The target is a bacterial protein containing an IPT/TIG domain, an immunoglobulin-like fold. Its binding site is made mostly of loops, with a few strand residues and a helical tyrosine.

Target sequence: MRKLAATIVIMLIASCGGSGLDPYPNDVPTHSPPLITRIDPESASPGDTVTIYGLGYSIIPAYNLVTFGSVSAVADSYDFLDPGSDGEFEILTVVIPDDVEAGINPVMVTVHRITSNDDVSIDIIP

The starting design is a three-helix minibinder of 65 residues: SREELEALFDREVDAVANGDEEEAMRIDRESFEEYLKAREDPESFAVFRELAKKALKEIREKLAQ

The binder's second helix lies against target Pro33, Ile60, Tyr63 and His112, its third runs past target Tyr78 to Phe80, and its first reaches target Ile60. All structures and binding effects here are computed, and none has been checked by experiment. Each step makes substitutions in the binder and is compared with the working design, the best one up to that point.

Step 1 combines p.Glu12Leu in the first helix with p.Ser44Ala in the third. Glu12 only grazes target Ile59 and Ile60, and Ser44 grazes target Tyr24. The pair is predicted to diminish binding sharply. The variant has no reliable placement on the target, which such faint original contacts do not explain. The starting sequence remains the working design.

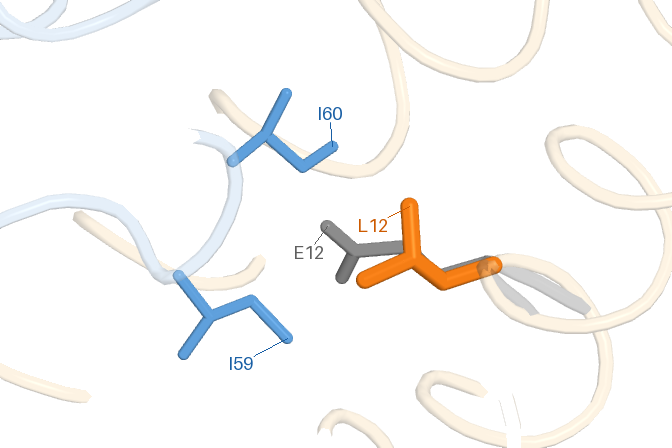
p.Glu12Leu overlaid on the starting pose near target Ile59 and Ile60, with the old side chain gray, the new one orange and target residues blue. Throughout, dashed lines are the polar contacts of just the one model drawn; some don't hold up in repeat predictions, and the text doesn't count them.

Step 2 makes p.Glu40Gly, in the loop after the second helix, and p.Phe45Met, in the third helix. Glu40 has no stable contact with the target, while Phe45 rests on target Leu55 and Phe89. Together they are predicted to boost binding greatly, and both enter the working design. Neither new residue holds a steady contact, although binder Glu12 now packs against target Ile60. The contacts do not account for so large a gain. A more flexible loop and a less rigid side chain may let the helices settle differently.

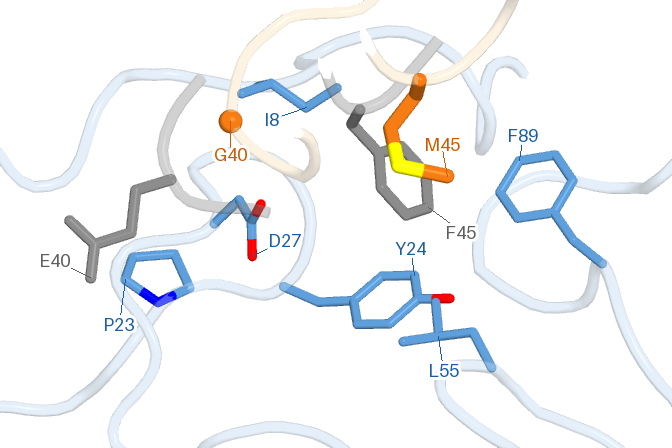
p.Phe45Met and p.Glu40Gly, with target residues including Pro23, Tyr24, Leu55 and Phe89.

Step 3 pairs p.Glu12Leu with p.Ser31Ala in the second helix. Glu12 now lies on target Ile60, and Ser31 makes no lasting contact. This combination is predicted to boost binding, so both substitutions are carried forward. Leu12 covers target Ile59 as well as Ile60, binder Leu56 also reaches Ile59, and Ala31 has no steady partner. Leucine plausibly suits the isoleucines better than a charged glutamate does, while alanine may stabilize the helix. Neither is tested alone, and the contrast with step 1 suggests that the value of Leu12 depends on the surrounding sequence.

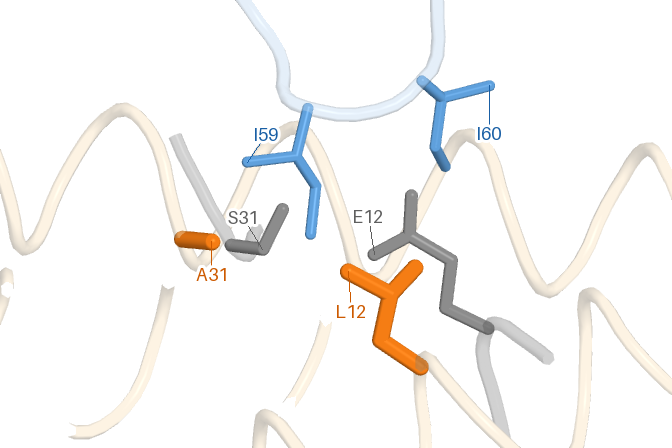
p.Glu12Leu and p.Ser31Ala, shown with target Ile59 and Ile60.

Step 4 introduces p.Asp28Glu and p.Arg49Leu. Asp28, in the second helix, hydrogen-bonds to target Ser58 and His112 and packs against Ile60, Tyr63 and His112. Arg49, in the third, lies against target Glu88. The substitutions are predicted to diminish binding severely and are dropped. No dependable complex emerges. Glutamate keeps the charge but may overshoot the hydrogen-bond partners, and leucine removes a positive charge beside an acidic residue.

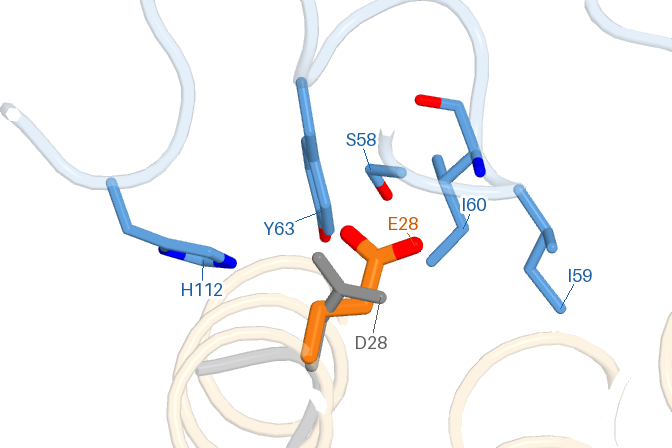
p.Asp28Glu superimposed on the working design's pose, among target Ser58, Ile60, Tyr63 and His112.

In step 5, p.Asp28Ala accompanies p.Lys53Arg. Asp28 bridges target Ser58 and His112, while Lys53, in the third helix, lies over target Phe80 and hydrogen-bonds to the backbone of Pro83 and Ser85. The variant is predicted to diminish binding greatly and is not kept. Its position on the target is uncertain. Alanine has no side-chain group for hydrogen bonding, and arginine's broad tip may fit the target loop less well than lysine's small amine.

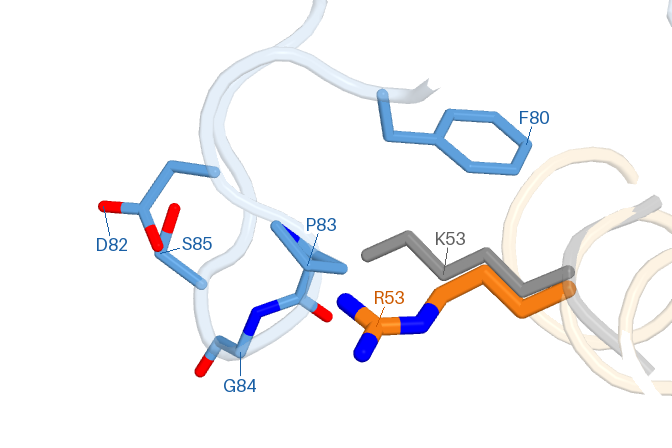
p.Lys53Arg laid onto the working design's pose beside target Phe80, Pro83 and Ser85.

Step 6 tries p.Asp28Asn with p.Arg49His, replacing the binder's partners for target Ser58 and His112 and for target Glu88, respectively. Again the change is predicted to diminish binding steeply, and the working design stands. The model finds no convincing arrangement. Asparagine is about the size of aspartate but is neutral and swaps an acceptor oxygen for a donor group, so size alone may be insufficient here. Histidine also gives up arginine's reach and most of its charge.

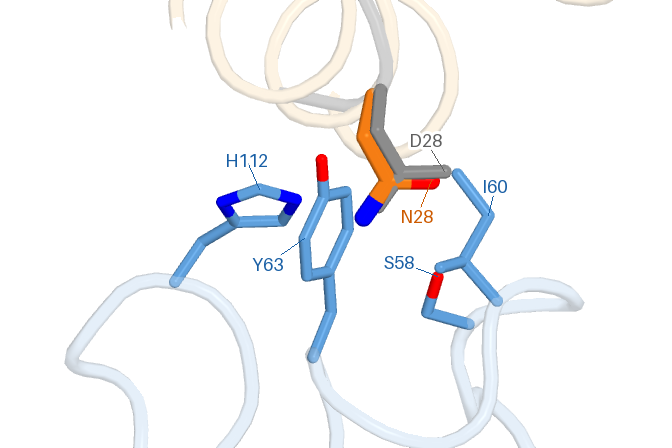
p.Asp28Asn overlaid on the working design's pose, with target Ser58, Ile60, Tyr63 and His112.

Step 7 alters the second helix with p.Met25His and p.Tyr35Trp. Met25 packs against target Tyr63 and His112, and its backbone hydrogen-bonds to Tyr63. Tyr35 sits on target Pro33 and Gly56. The two are predicted to diminish binding by a wide margin, and neither is retained. His25 keeps only the packing on Tyr63. Trp35 adds target Leu55 to the existing contacts, but binder Phe32 loses target Val111. The stiff histidine may fill its space less well than methionine, or the larger tryptophan may nudge the helix out of place.

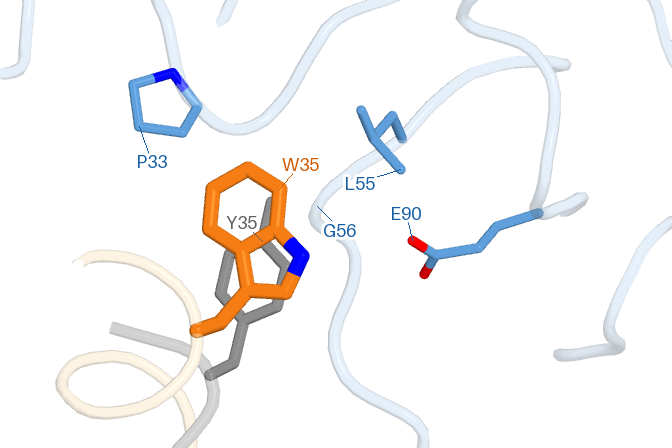
p.Tyr35Trp with target Pro33, Leu55, Gly56 and Glu90.

Step 8 joins p.Asp28Asn to p.Lys53Val. The original residues hydrogen-bond to separate parts of the target, Asp28 to Ser58 and His112 and Lys53 to the backbone of Pro83 and Ser85. The exchange is predicted to diminish binding drastically and is discarded. No trustworthy pose is found. Besides the lost charge at position 28, valine is short, cannot donate side-chain hydrogen bonds and is poorly suited to helices, any of which could contribute.

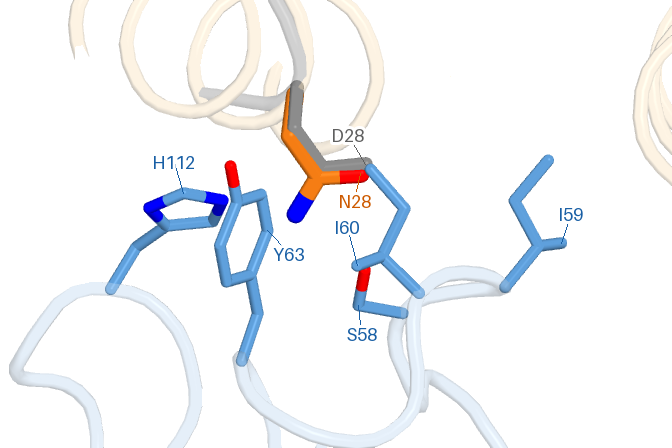
p.Asp28Asn placed on the working design's pose near target Ser58, Ile59, Ile60, Tyr63 and His112.

Step 9 makes p.Ala24Gly in the second helix and p.Ala52Gly in the third. Ala24 just brushes target Tyr63, and Ala52 brushes target Ile59 and Phe80. Removing these methyl groups is predicted to diminish binding strongly, so both alanines stay. The glycines keep the same marginal contacts, but binder Leu12 loses target Ile60. Glycine tends to destabilize helices, so the cost may come from a looser scaffold.

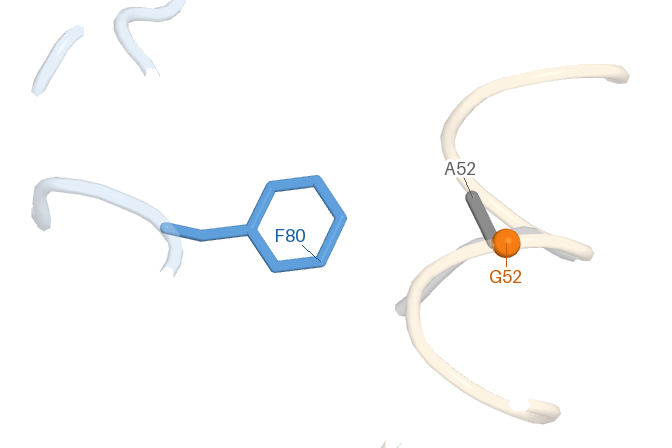
p.Ala52Gly next to target Phe80.

Step 10 combines p.Asp28Glu with p.Lys53Phe. Asp28 sits among target Ser58, Ile60, Tyr63 and His112, and Lys53 reaches across target Phe80 to the loop beyond. This pair is predicted to diminish binding heavily and is set aside. The binder cannot be placed with confidence. A phenylalanine could in principle stack on Phe80, but it cannot replace lysine's hydrogen bonds, and the longer acid at position 28 may again fit badly.

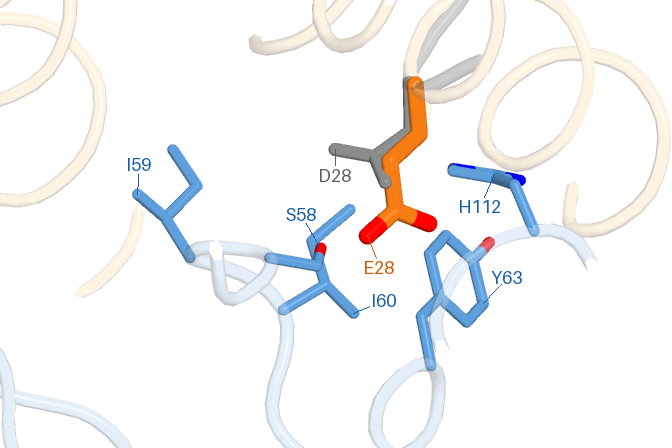
p.Asp28Glu superimposed on the working design's pose, facing target Ser58, Ile59, Ile60, Tyr63 and His112.

Step 11 couples p.Leu5Lys, in the first helix, with p.Asp28Ala. Leu5 has no consistent target contact, whereas Asp28 bonds to target Ser58 and His112. The result is predicted to diminish binding substantially, leaving the working design as it is. There is no credible bound pose. With only one interface residue changed, this points more directly to the aspartate, although a lysine at position 5 could also disturb the binder's fold.

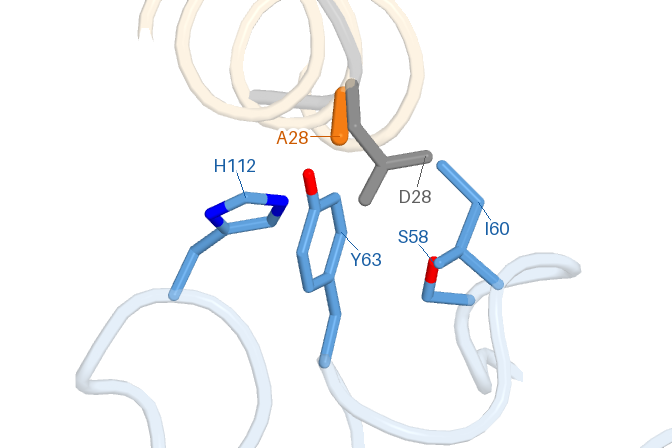
p.Asp28Ala laid onto the working design's pose, with target Ser58, Ile60, Tyr63 and His112.

Step 12 brings in p.Asp41Asn, in the loop before the third helix, and p.Ser44Ala. Neither original residue steadily touches the target in the working design. The pair is predicted to leave binding about the same and is not adopted. The new residues also lack stable contacts, while binder Arg49 shifts from target Glu88 to Phe89. These positions appear to tolerate mild changes, so Ala44 is not always as costly as step 1 might suggest.

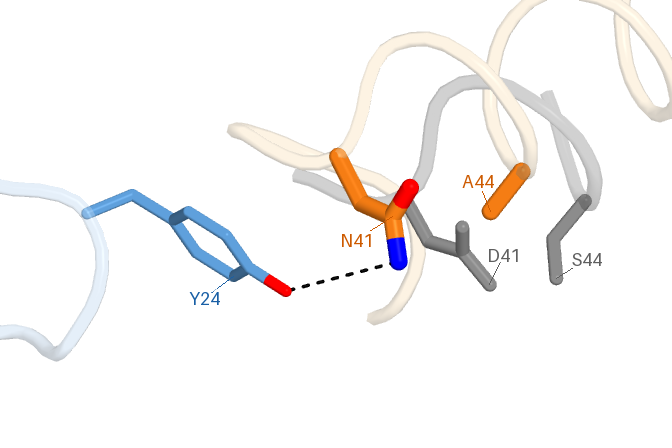
p.Asp41Asn and p.Ser44Ala, shown with target Tyr24.

Step 13 changes adjacent residues with p.Asp28Asn and p.Arg29Asn. Both pack on target His112 and hydrogen-bond to it through their backbones, and Asp28 also bonds to His112 and target Ser58 through its side chain. The double substitution is predicted to diminish binding profoundly and goes no further. The modelled complex is unreliable. Backbone bonds could in principle survive, so the lost charges or the shorter side chain at position 29 are likelier causes.

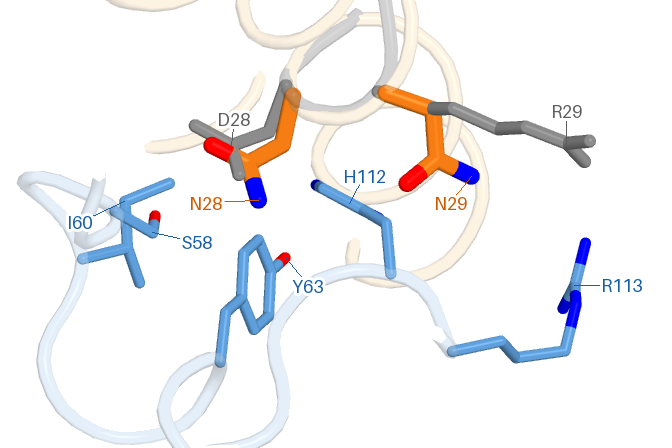
p.Asp28Asn and p.Arg29Asn overlaid on the working design's pose near target Ser58, Tyr63, His112 and Arg113.

Step 14 consists of p.Arg29Trp and p.Lys53Tyr. Arg29 lies along target His112, and Lys53 touches target Phe80, Pro83 and Ser85. These substitutions are predicted to diminish binding sharply, and both are rejected. No well-defined pose results, even with binder Asp28 intact. Rigid rings may fail to follow surfaces that long, flexible side chains can, and losing positive charge may be costly against this acidic target.

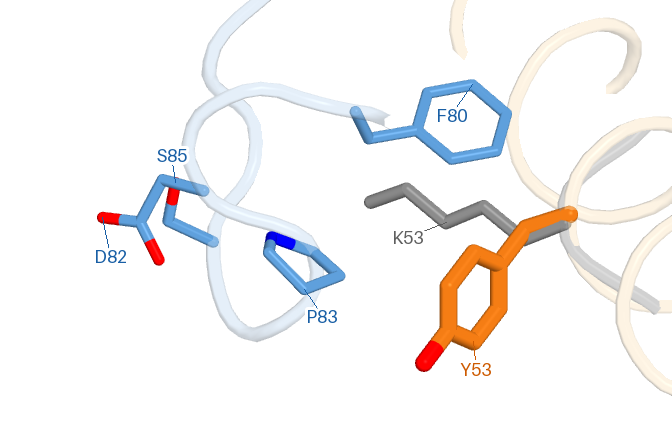
p.Lys53Tyr placed on the working design's pose beside target Phe80, Asp82, Pro83 and Ser85.

Step 15 applies p.Arg49Asn and p.Arg60Thr to the third helix. Arg49 contacts target Glu88, while Arg60 forms a salt bridge with target Asp79 and a hydrogen bond to the backbone of Tyr78. The changes are predicted to diminish binding severely, so the arginines remain. The variant has no confidently modelled position. Short, neutral side chains probably offer neither the reach nor the charge that these acidic residues favor, though the two effects cannot be separated.

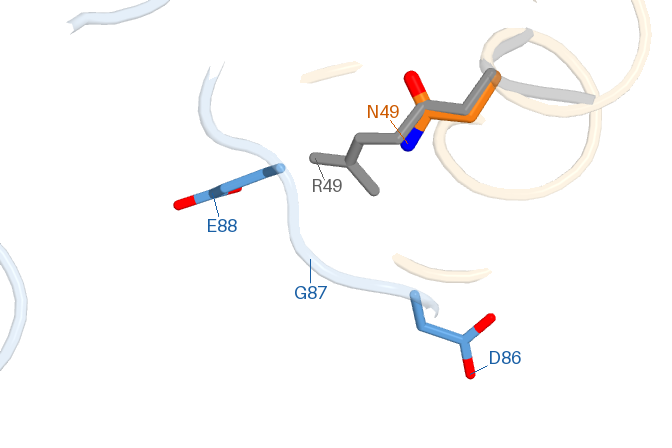
p.Arg49Asn superimposed on the working design's pose near target Asp86, Gly87 and Glu88.

Step 16 pairs p.Asp28Trp with p.Leu56Met. Asp28 links target Ser58 and His112, and Leu56, in the third helix, nestles against target Ile59, Tyr78 and Phe80. The combination is predicted to diminish binding greatly and is not carried forward. The binder's placement is unresolved. Tryptophan likely crowds a space where even glutamate appears unwelcome, which leaves the effect of the milder methionine change unknown.

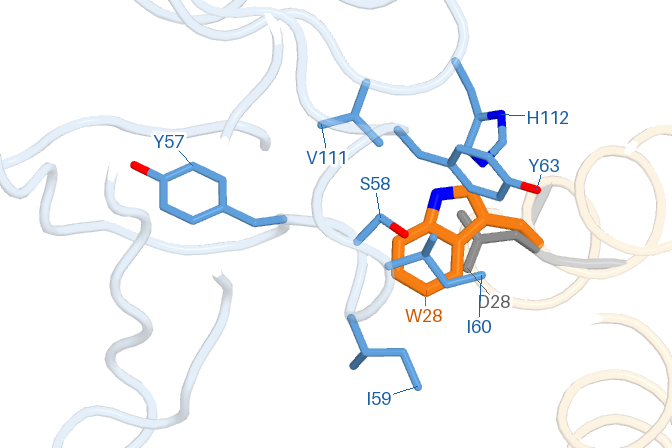
p.Asp28Trp laid onto the working design's pose among target residues including Ser58, Ile60, Tyr63, Val111 and His112.

Step 17 makes p.Lys53Arg and p.Leu56Phe. Both original residues rest on target Phe80, with Lys53 also bonding to the backbone of Pro83 and Ser85, and Leu56 touching Ile59 and Tyr78. This pair is predicted to diminish binding steeply and is left out. No secure pose is obtained. Charge and hydrophobic character are both preserved, which suggests that shape matters and that one or both larger side chains crowd the area around Phe80.

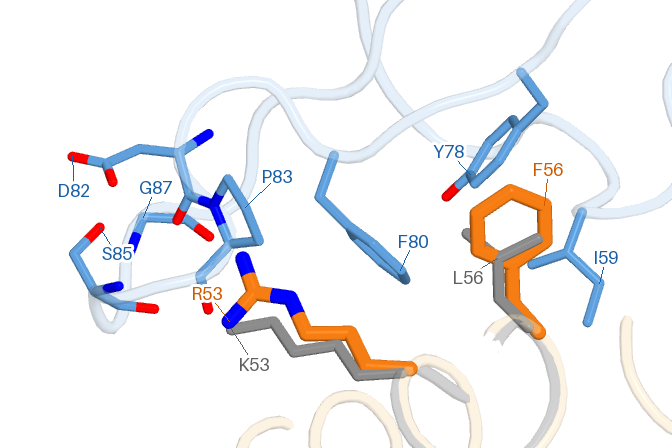
p.Leu56Phe and p.Lys53Arg overlaid on the working design's pose, with target residues including Ile59, Tyr78, Phe80, Pro83 and Ser85.

The best design overall comes from step 3 and carries p.Glu12Leu, p.Ser31Ala, p.Glu40Gly and p.Phe45Met. It has a confidently modelled interface and is predicted to bind far better than the starting design.

Final sequence: SREELEALFDRLVDAVANGDEEEAMRIDREAFEEYLKARGDPESMAVFRELAKKALKEIREKLAQ

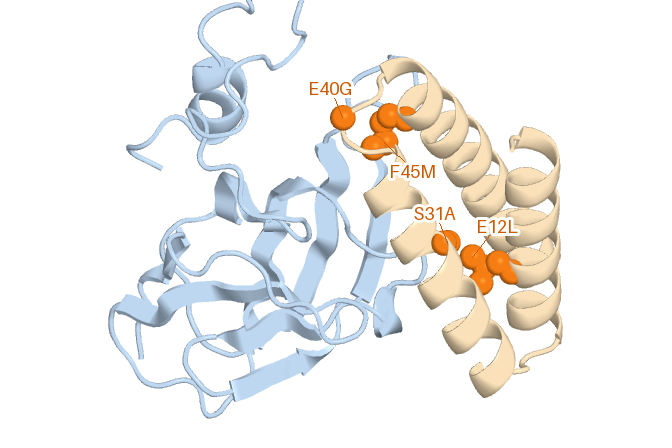
The final complex, with the target pale blue, the binder pale orange and side chains that differ from the start as orange spheres.

Against this target, the predictions favor a short acidic side chain at binder position 28, bonded to target Ser58 and His112. Every variant that replaces this aspartate fares much worse, although each also carries a second substitution. Along the same helix, the favored design keeps Met25 on target Tyr63 and His112, Arg29 on His112, and Tyr35 on Pro33 and Gly56. Binder Phe32 covers target Pro34, Val111, His112 and Ile114, while binder Leu36 and Arg39 meet Pro33, though these positions are never varied.

Medium-sized aliphatic residues appear to suit the hydrophobic patch, with binder Leu12 and Val16 on target Ile60, Leu12 also on Ile59, and Leu56 against Ile59, Tyr78 and Phe80. The acidic stretch of the target favors long, positive side chains: binder Arg49 by Glu88, Arg60 by Asp79, and specifically lysine at position 53 for the backbone of Pro83 and Ser85. Gly40, Met45 and Ala31 belong to the favored binder without making steady contacts. The predictions argue against bulkier residues at the tight contacts, against removing the third helix's interface charges, and against replacing the helical alanines at binder positions 24 and 52 with glycine.